Mutations in an antibody Fv against a thioredoxin domain-containing protein

The target is a thioredoxin domain-containing protein, or one domain of it: MKKMTLLSANWCGPCGVIKENIVRNEYEVEVIDIDKDHQAAREFGIRGIPTLVVFDNDRPELITGTHNILNKMKEVSNAKTA

The starting Fv, with heavy (H:) and light (L:) chains each numbered sequentially, is: VH: EVQLVESGGGLVQPGRSLRLSCAASGFTFSDSALHWARQVPGKGLEWVSGIDLRIDKTEYADSVKGRFAMSRDNAKNSLYLEMNSLRTEDTALYYCAKGLGGFSYDDDNAMDVWGQGTTVTVSS VL: DIQMTQSPSSLSASVGDRVTITCRASQSVYNLLSWYQQKPGKAPKLLINSANKLQSGVPPWFSGSGSGTDFTLTISSLQPEDFATYYCQQQFKPPYTFGQGTKVEIK

A model of the two together, with the target as the first chain:
């Protein structure tokens, strides 16, 4: 089962777009605010936001940028319902 | 100082191939997004292709997909555009540009620093 | 592909005039739109990122606004160095298409 985590910040306009998309589509995505959890940014080794981390068993995949993240969340969520 | 210098343009016949080079300096090449754009003299700008050098993800305009391919040489801080099966409508001034960068990934899609371009003419 | 349509295609204005250029996207690009200035024989220059973020070194009489599908570049008091062609470009999804350009000429 793939798990999704969004690394975001309140000052990030595109991050807000993604959060609204998650709520609207009821996607199962954990949202981390990197300004409130600085350790998460270091642990995932990100260089920017928005970043979606997708775990498939034990190998994380990093998806960056608004368009790519919207597509990946839809792809992963549709596979769960099939 | 961020700089991009294009080279490799010239006159070629339709159906032939040409490779453009974009030599970069003043920034961390492998952590960047780069783009190719083109402009027919007296006409508007057209986005051609882009690459996220951090993950080697490439995108191409439909008009060049399957004919053009990007590659890179980190040691030379250089991006290449391999142009195959050239057509007369590929005649243009070709620019290399660096994405704006920063902590927001979507900023990479804005073209911050541009080279001065290299001219490609495809004519019989 | 997302089509970007600029209005007008050209305009004539005098120094000191307020100039407004519009850009319309065929679908929402959220706030992910950039504006460029290009003078003859020169490469384009990025003026505005993400609809309204003025780039370093760009004069304060430039501003951008809009979101979704409708965007505006405003030059509040046109200067002699601002006679150029202006392009919008969507930053949302590839291909990152440009508008056809707006030429601002001296009246």
């Amino acid at each position: 089962m793939k798990k999704m985590t969004l690394l975001s910040a309140n000052w990030c306009g595109p991050c807000g777009v993604i959060k609204e998309n998650i709520v609207r589509n009821e996607y199962e995505v954990e949202v981390i605010d990197i300004d409130k959890d600085h350790q998460a940014a270091r642990e995932f080794g990100i260089r920017g936001i928005p970043t979606l981390v997708v775990f498939d068993n034990d190998r994380p995949e990093l998806i960056t940028g608004t368009h790519n993240i919207l597509n990946k969340m839809k792809e992963v969520s549709n596979a769960k319902t099939a | 100082e961020v700089q991009l210098v294009e080279s490799g343009g010239g006159l070629v016949q339709p159906g032939r191939s040409l490779r453009l080079s974009c030599a970069a300096s003043g920034f961390t090449f492998s952590d960047s997004a780069l783009h190719w754009a083109r402009q027919v003299p007296g006409k508007g700008l057209e986005w051609v292709s882009g690459i996220d050098l951090r993950i080697d993800k490439t995108e191409y305009a439909d008009s060049v997909k399957g004919r053009f391919a990007m590659s890179r040489d980190n040691a030379k801080n250089s991006l290449y555009l391999e142009m195959n099966s050239l057509r007369t409508e590929d005649t243009a001034l070709y620019y290399c540009a660096k994405g704006l960068g920063g902590f927001s990934y979507d900023d990479d899609n804005a073209m911050d620093v541009w080279g001065q371009g290299t001219t490609v003419t495809v004519s019989s | 592909d997302i089509q970007m349509t600029q209005s007008p295609s050209s305009l004539s204005a005098s120094v000191g005039d307020r100039v407004t250029i519009t850009c319309r996207a065929s679908q929402s690009v959220y706030n992910l739109l950039s504006w460029y200035q290009q003078k003859p024989g020169k490469a384009p220059k990025l003026l505005i990122n993400s609809a309204n973020k003025l780039q370093s070194g760009v004069p304060p009489w430039f501003s951008g606004s809009g979101s979704g599908t409708d965007f505006t570049l405003t030059i509040s008091s046109l200067q002699p160095e601002d006679f150029a062609t202006y392009y919008c470009q969507q930053q949302f999804k590839p291909p990152y298409t440009f508008g056809q350009g707006t030429k601002v000429e001296i009246k």

All structures and outcomes described here are computed predictions, and none has been measured.

Design 1. The mutations H:Y105N and L:Y30H are predicted to be very harmful relative to the starting Fv, the initial baseline. In that baseline, H:Tyr105 lies against Gly48, Ile49 and Thr64 of the target (whose residues carry no prefix) and shares a backbone hydrogen bond with Ile49, while L:Tyr30 rests on Val17. The mutant cannot be placed reliably, perhaps because smaller, more polar side chains cover these surfaces poorly.

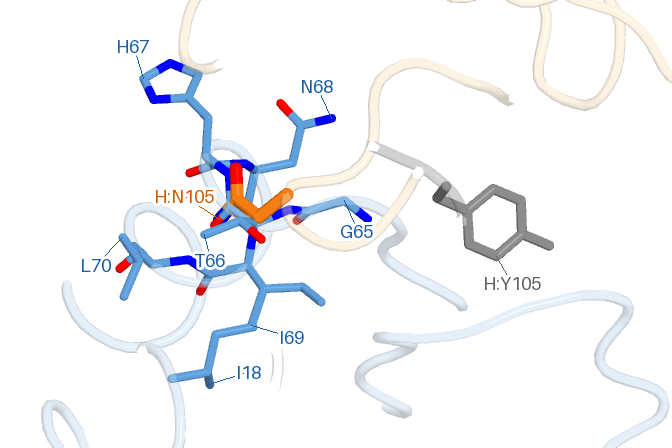
H:Y105N is overlaid on the baseline pose near Gly65, Thr66 and His67, with the old side chain gray, the new one orange and target residues blue. Only one of the repeated predictions is pictured each time, with dashes for its possible hydrogen bonds; only those that persist from model to model count as bonds in the text.

Design 2. Combining H:D31W, H:F103K, H:D106Q and L:P94Y is predicted to be severely harmful. In the baseline, H:Asp31 forms a salt bridge with Arg47, H:Phe103 nestles among Trp11, Ile34, Arg47, Gly48 and Ile49, H:Asp106 hydrogen-bonds to Thr66, and L:Pro94 grazes His67. No dependable pose emerges. Lysine seems ill suited to a largely hydrophobic site beside an arginine, although any of the four mutations could contribute.

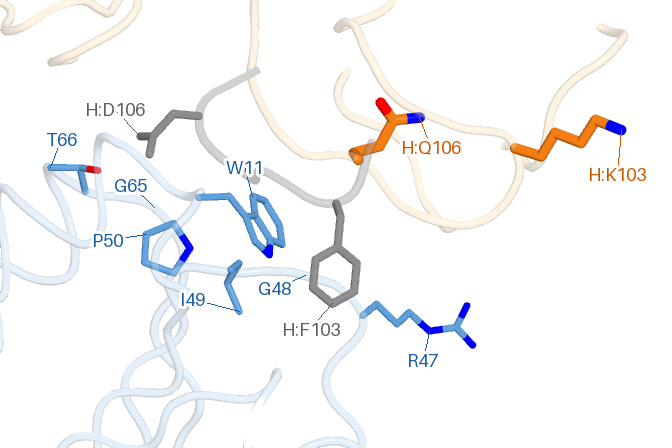
H:D106Q and H:F103K are overlaid on the baseline pose beside Trp11, Arg47, Ile49 and Thr66.

Design 3. H:D52Y with H:Y105W is predicted to be harmless but no improvement, so the baseline stays. H:Trp105 keeps the tyrosine's contacts, reaches Arg47, and adds hydrogen bonds to Thr51 and the Gly48 backbone. H:Tyr52 loses the aspartate's faint contact with Thr64. Elsewhere, L:Leu32 meets Thr66, but the H:Asp31–Arg47 salt bridge and H:Lys57–Asn68 hydrogen bond disappear, and H:Arg54 presses against the like-charged Arg47. Gains and losses may cancel.

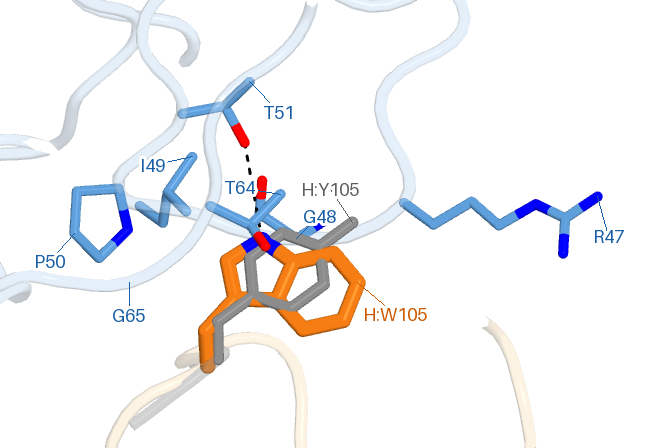
H:Y105W is shown with Arg47, Gly48, Ile49, Thr51 and Thr64.

Design 4. Together, L:F92H and L:P94A are predicted to be very harmful. L:Phe92 ordinarily covers Thr66, His67 and Leu70 on a target helix, whereas L:Pro94 only brushes His67. The mutant's placement is uncertain. A smaller, polar ring may suit this helical surface less well, and removing proline may loosen CDR-L3.

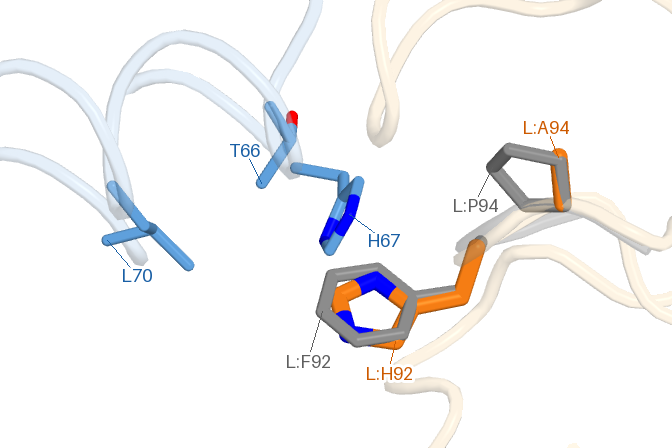
L:F92H and L:P94A are superimposed on the baseline pose by Thr66, His67 and Leu70.

Design 5. The set H:R54M, L:Y30F, L:N31L and L:P94G is predicted to be helpful and becomes the baseline. H:Met54 leans on Arg47, where arginine had no lasting contact. In CDR-L1, L:Phe30 keeps Val17 and adds Leu70, L:Leu31 newly covers Gly13 and Pro14, and the unchanged L:Leu32 reaches Thr66. L:Gly94 gives up a marginal contact with His67. Broader nonpolar packing and less positive charge near Arg47 are plausible causes, but no single mutation can be credited.

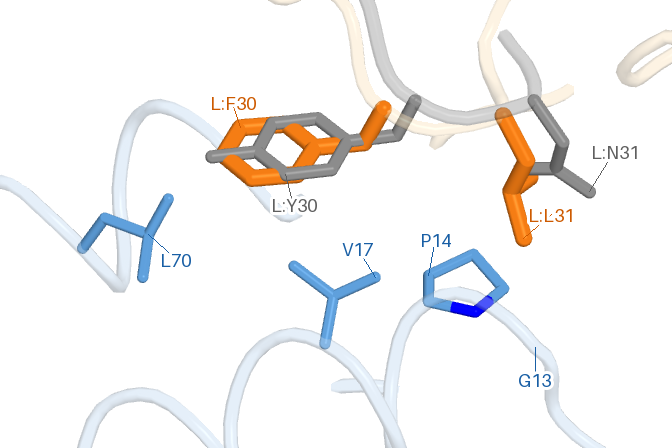
L:Y30F and L:N31L appear with Gly13, Pro14, Val17 and Leu70.

Design 6. H:M54Q paired with L:K93A is predicted to be strongly harmful. The baseline sets H:Met54 against Arg47 and L:Lys93 against His67, while the mutant has no trustworthy pose. Alanine is probably too short to replace the lysine's packing, but its effect cannot be separated from that of the polar glutamine.

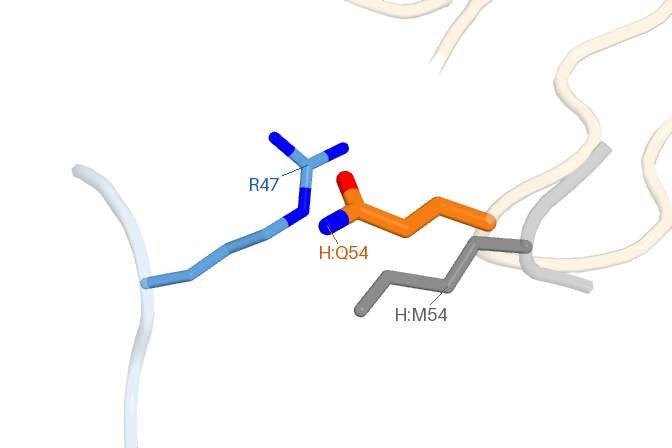
H:M54Q is overlaid on the baseline pose next to Arg47.

Design 7. Two CDR-H3 mutations, H:Y105Q and H:D106Y, are predicted to be highly harmful. Beforehand, H:Tyr105 spans Arg47 to Ile49 and Thr64, and H:Asp106 fits against Pro14, Gly65 and Thr66, hydrogen-bonding to the threonine's backbone and side chain. Afterwards, the complex is poorly defined. A short carboxylate is a natural partner for the start of a helix, a role that bulky tyrosine is unlikely to fill, and glutamine lacks the flat ring it replaces.

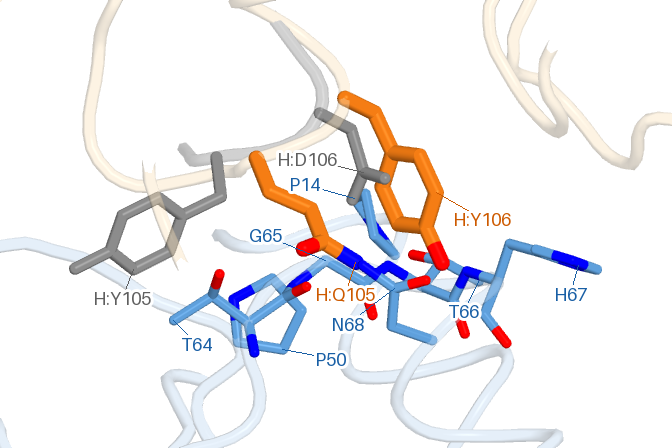
H:Y105Q and H:D106Y are superimposed on the baseline pose near Pro14, Thr64, Gly65 and Thr66.

Design 8. Introducing H:F103Q and H:D106E is predicted to be very harmful. The mutations remove the ring lying among Trp11, Ile34 and Ile49 and lengthen the acid that bonds to Thr66, leaving no reliable pose. Keeping the negative charge does not rescue the pair, though glutamate is not tested alone.

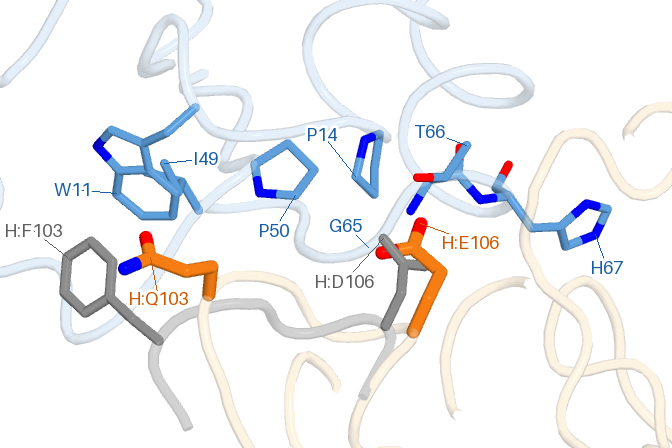
H:F103Q and H:D106E are overlaid on the baseline pose with Trp11, Pro14, Ile49 and Thr66.

Design 9. As a group, H:G102D, H:Y105G, L:L31M and L:F92N are predicted to be severely harmful. In the baseline, H:Gly102 skims Arg47 and L:Leu31 covers Gly13 and Pro14, while H:Tyr105 and L:Phe92 lie on the Ile49 loop and the His67 helix, respectively. New contacts cannot be assigned with confidence. Losing both aromatic rings is a likely cause.

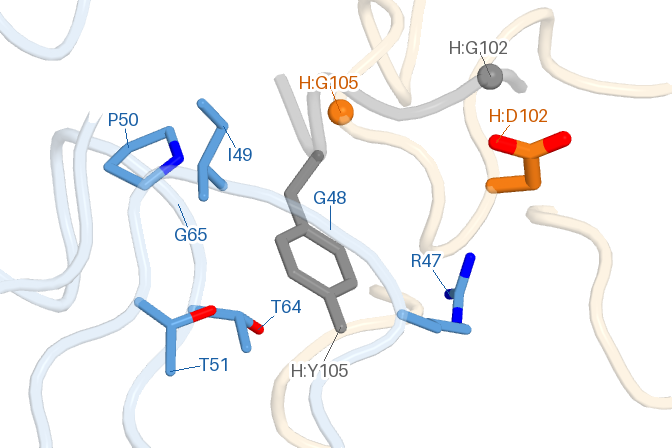
H:Y105G and H:G102D are placed on the baseline pose beside Arg47, Gly48, Ile49 and Thr64.

Design 10. The combination of H:D31W, H:S104D, H:D106I and L:L31V is predicted to be strongly harmful. H:Asp31 only grazes Arg47 in this baseline, as H:Ser104 does Pro14 and Ile49, whereas L:Leu31 sits on Gly13 and Pro14. The mutant finds no convincing pose. Isoleucine cannot reproduce the side-chain hydrogen bonding of H:Asp106, and H:Asp104 would bring charge toward nonpolar residues, so either change could matter.

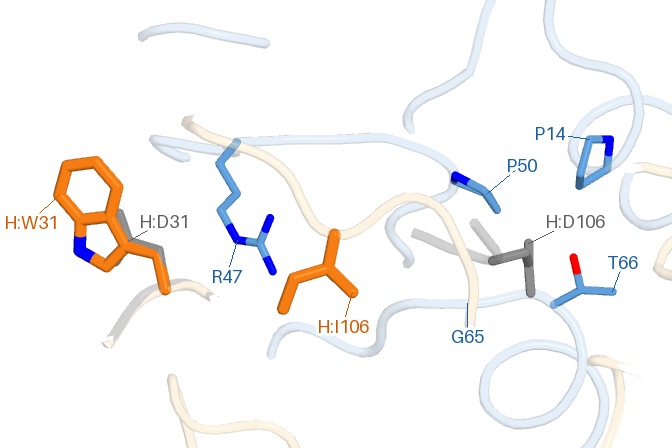
H:D106I and H:D31W are overlaid on the baseline pose near Pro14, Arg47 and Thr66.

Design 11. L:F30W with L:F92Y is predicted to be harmful. L:Trp30 still meets Val17 and Leu70, and L:Tyr92 still covers Thr66, His67 and Leu70, so the contacts do not explain the decline. The patch around Leu70 may prefer compact rings without polar groups.

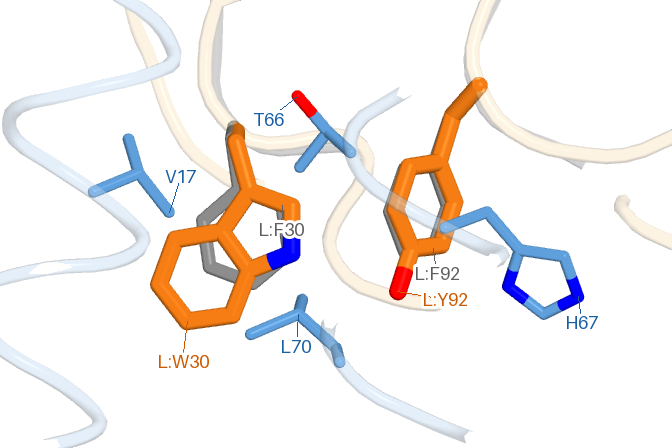
L:F92Y and L:F30W are shown against Val17, Thr66, His67 and Leu70.

Design 12. The reversions H:M54R and L:F30Y are predicted to be very harmful. They replace the methionine on Arg47 and the phenylalanine on Val17 and Leu70, and the pose becomes uncertain. Repulsion from Arg47 or a hydroxyl near Leu70 may contribute. The starting Fv accommodates both residues, however, so their cost probably depends on the surrounding sequence.

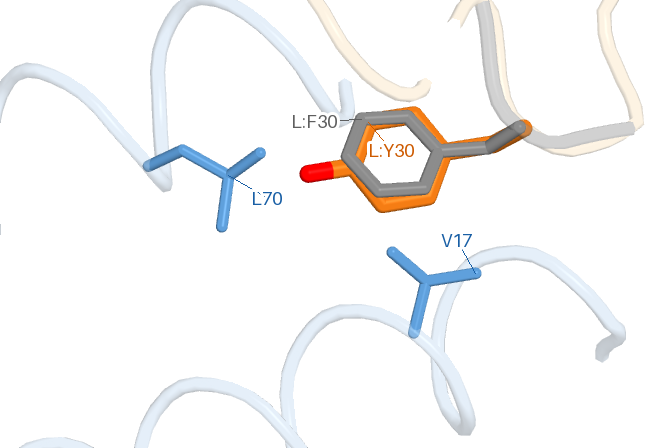
L:F30Y is superimposed on the baseline pose beside Val17 and Leu70.

Design 13. Making H:D108E and L:F92L together is predicted to be harmful. H:Asp108 forms a salt bridge with Arg47, but H:Glu108 holds no persistent contact despite its identical charge. L:Leu92 retains Thr66 and His67 yet no longer reaches Leu70. Each conservative mutation thus sheds an interaction, and either loss could explain the result.

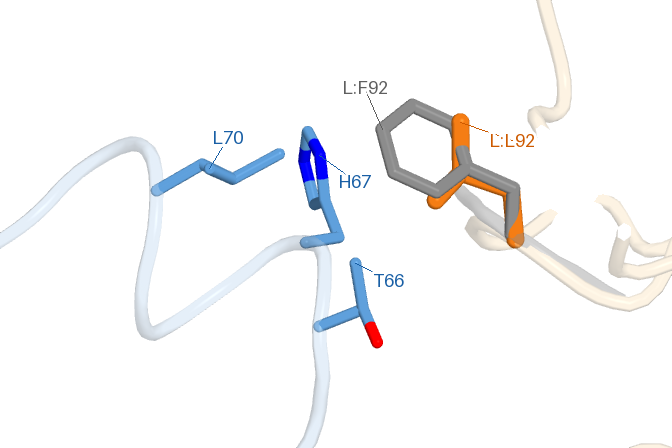
L:F92L appears with Thr66, His67 and Leu70.

Design 14. H:M54G and L:L31N are predicted to be helpful, and both carry forward into the baseline. H:Gly54 leaves Arg47 and lightly touches Leu62, Ile63, Thr64 and Asn68. Its neighbours now engage Asn68, H:Asp52 through a hydrogen bond and H:Ile55 through packing. Meanwhile, L:Asn31 merely brushes Pro14, and the H:Asp106–Pro14, L:Phe30–Leu70 and L:Leu32–Thr66 contacts lapse. Glycine may let CDR-H2 settle closer to the target and outweigh these losses, although its contribution is not isolated.

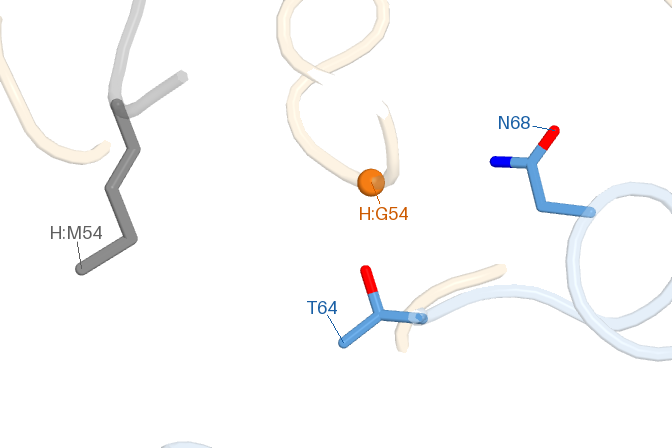
H:M54G is shown near Thr64 and Asn68, with the previous binder overlaid on the new pose.

Design 15. Taken together, H:G54R, H:D108V, L:F30Y and L:K93P are predicted to be highly harmful. They alter the glycine beside Asn68, the acid paired with Arg47, the ring on Val17 and the lysine on His67, and no credible pose remains. Crowding by arginine, loss of the salt bridge and backbone strain from proline are all possible causes.

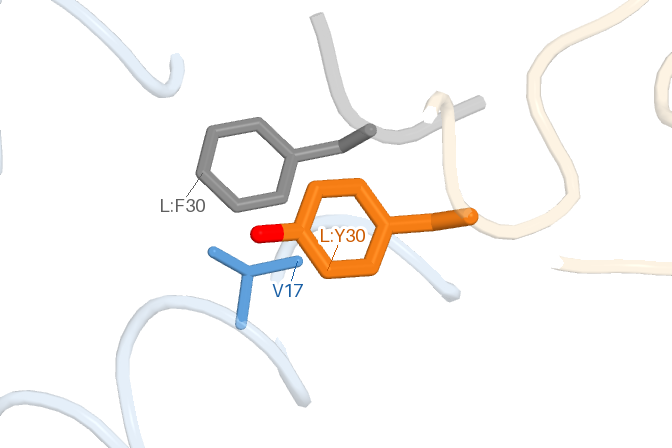
L:F30Y is shown beside Val17.

Design 16. The pair H:I55M and H:S104V is predicted to be helpful, giving a new baseline. H:Met55 lies on Ile63, whereas isoleucine lay on Asn68. H:Val104 fits against Cys12 and Pro14, whereas serine only skimmed Ile49. The H:Asp106–Pro14, L:Phe30–Leu70 and L:Leu32–Thr66 contacts also return. Both new side chains find nonpolar partners, which may seat the whole Fv more snugly.

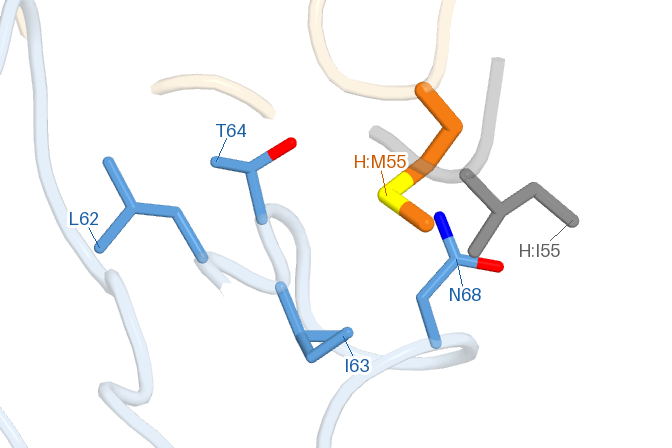
H:I55M appears with Leu62, Ile63, Thr64 and Asn68.

Design 17. H:M55F combined with H:D106V is predicted to be severely harmful. The baseline has H:Met55 on Ile63 and H:Asp106 bonded to Thr66, but the mutant cannot be positioned with confidence. Valine has no side-chain hydrogen-bond acceptor, and a rigid phenyl ring may not fit where flexible methionine does.

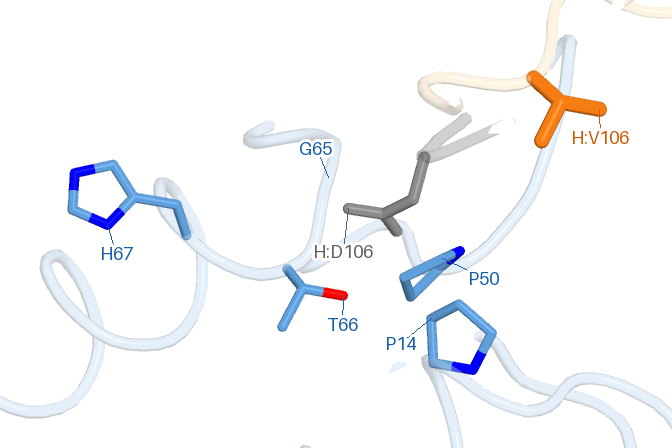
H:D106V is overlaid on the baseline pose near Pro14, Gly65 and Thr66.

Design 18. The mutations H:D52S, H:F103Y, H:Y105F and L:L32N are predicted to be harmful. H:Tyr103 and H:Phe105 preserve the earlier packing and backbone bonds to Ile49, and the latter adds Arg47. However, H:Ser52 loses the hydrogen bond to Asn68, L:Asn32 scarcely reaches Thr66, and H:Met55 leaves Ile63. These losses seem a likelier explanation than the ring exchanges, though the effects are not separated.

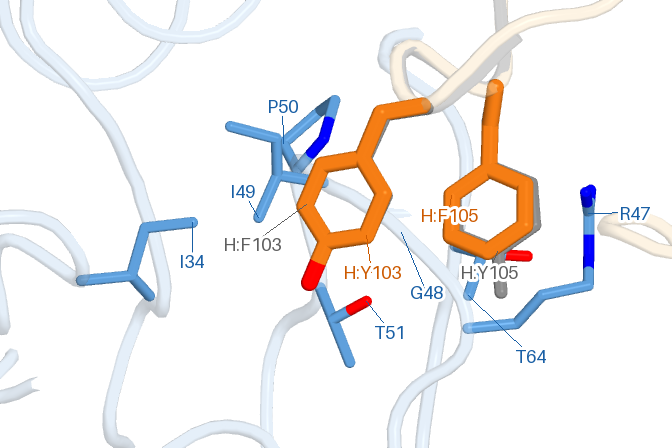
H:F103Y and H:Y105F are shown among Ile34, Arg47, Gly48, Ile49 and Thr64.

The best Fv overall is design 16, which is predicted to be far better than the start and has a confidently modelled interface. It carries H:R54G, H:I55M, H:S104V, L:Y30F and L:P94G, and its sequence is: VH: EVQLVESGGGLVQPGRSLRLSCAASGFTFSDSALHWARQVPGKGLEWVSGIDLGMDKTEYADSVKGRFAMSRDNAKNSLYLEMNSLRTEDTALYYCAKGLGGFVYDDDNAMDVWGQGTTVTVSS VL: DIQMTQSPSSLSASVGDRVTITCRASQSVFNLLSWYQQKPGKAPKLLINSANKLQSGVPPWFSGSGSGTDFTLTISSLQPEDFATYYCQQQFKGPYTFGQGTKVEIK

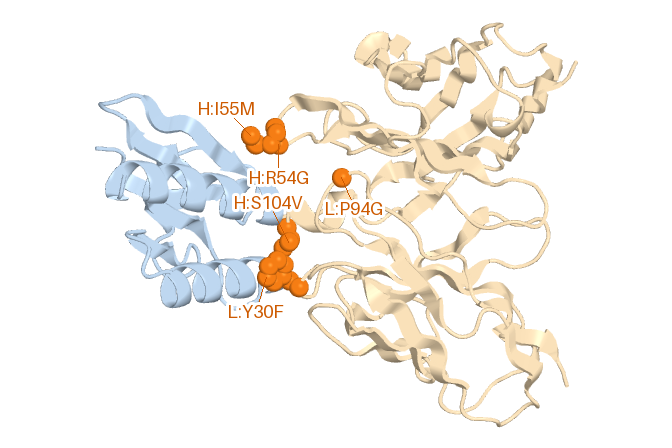
The whole final complex is shown with the target pale blue, the binder pale orange and side chains that differ from the start as orange spheres.

The predictions favor an interface centred on CDR-H3. Aromatic residues at H:103 and H:105 lie along the Arg47 to Ile49 loop, and both form backbone hydrogen bonds with Ile49. H:Phe103 also reaches Trp11 and Ile34, while tyrosine, tryptophan and phenylalanine all maintain the packing at H:105. Between them, a small hydrophobic side chain such as H:Val104 suits Cys12 and Pro14. The short acid H:Asp106 supplies hydrogen bonds to Thr66, and every design replacing it fares much worse, though always with other mutations present.

Around this centre, the predictions favor phenylalanine at L:30 and L:92 for the helical surface formed by Val17, Thr66, His67 and Leu70, supported by L:Leu32 on Thr66 and L:Lys93 on His67. In CDR-H2 they favor H:Asp52 as a partner for Asn68, glycine at H:54 and a flexible nonpolar H:Met55 on Ile63. They argue against nonaromatic residues at H:103 or H:105, larger or more polar replacements for the light-chain phenylalanines, a shorter side chain at L:92, and restoring arginine at H:54. Because every design changes several residues, these preferences are inferences from combinations.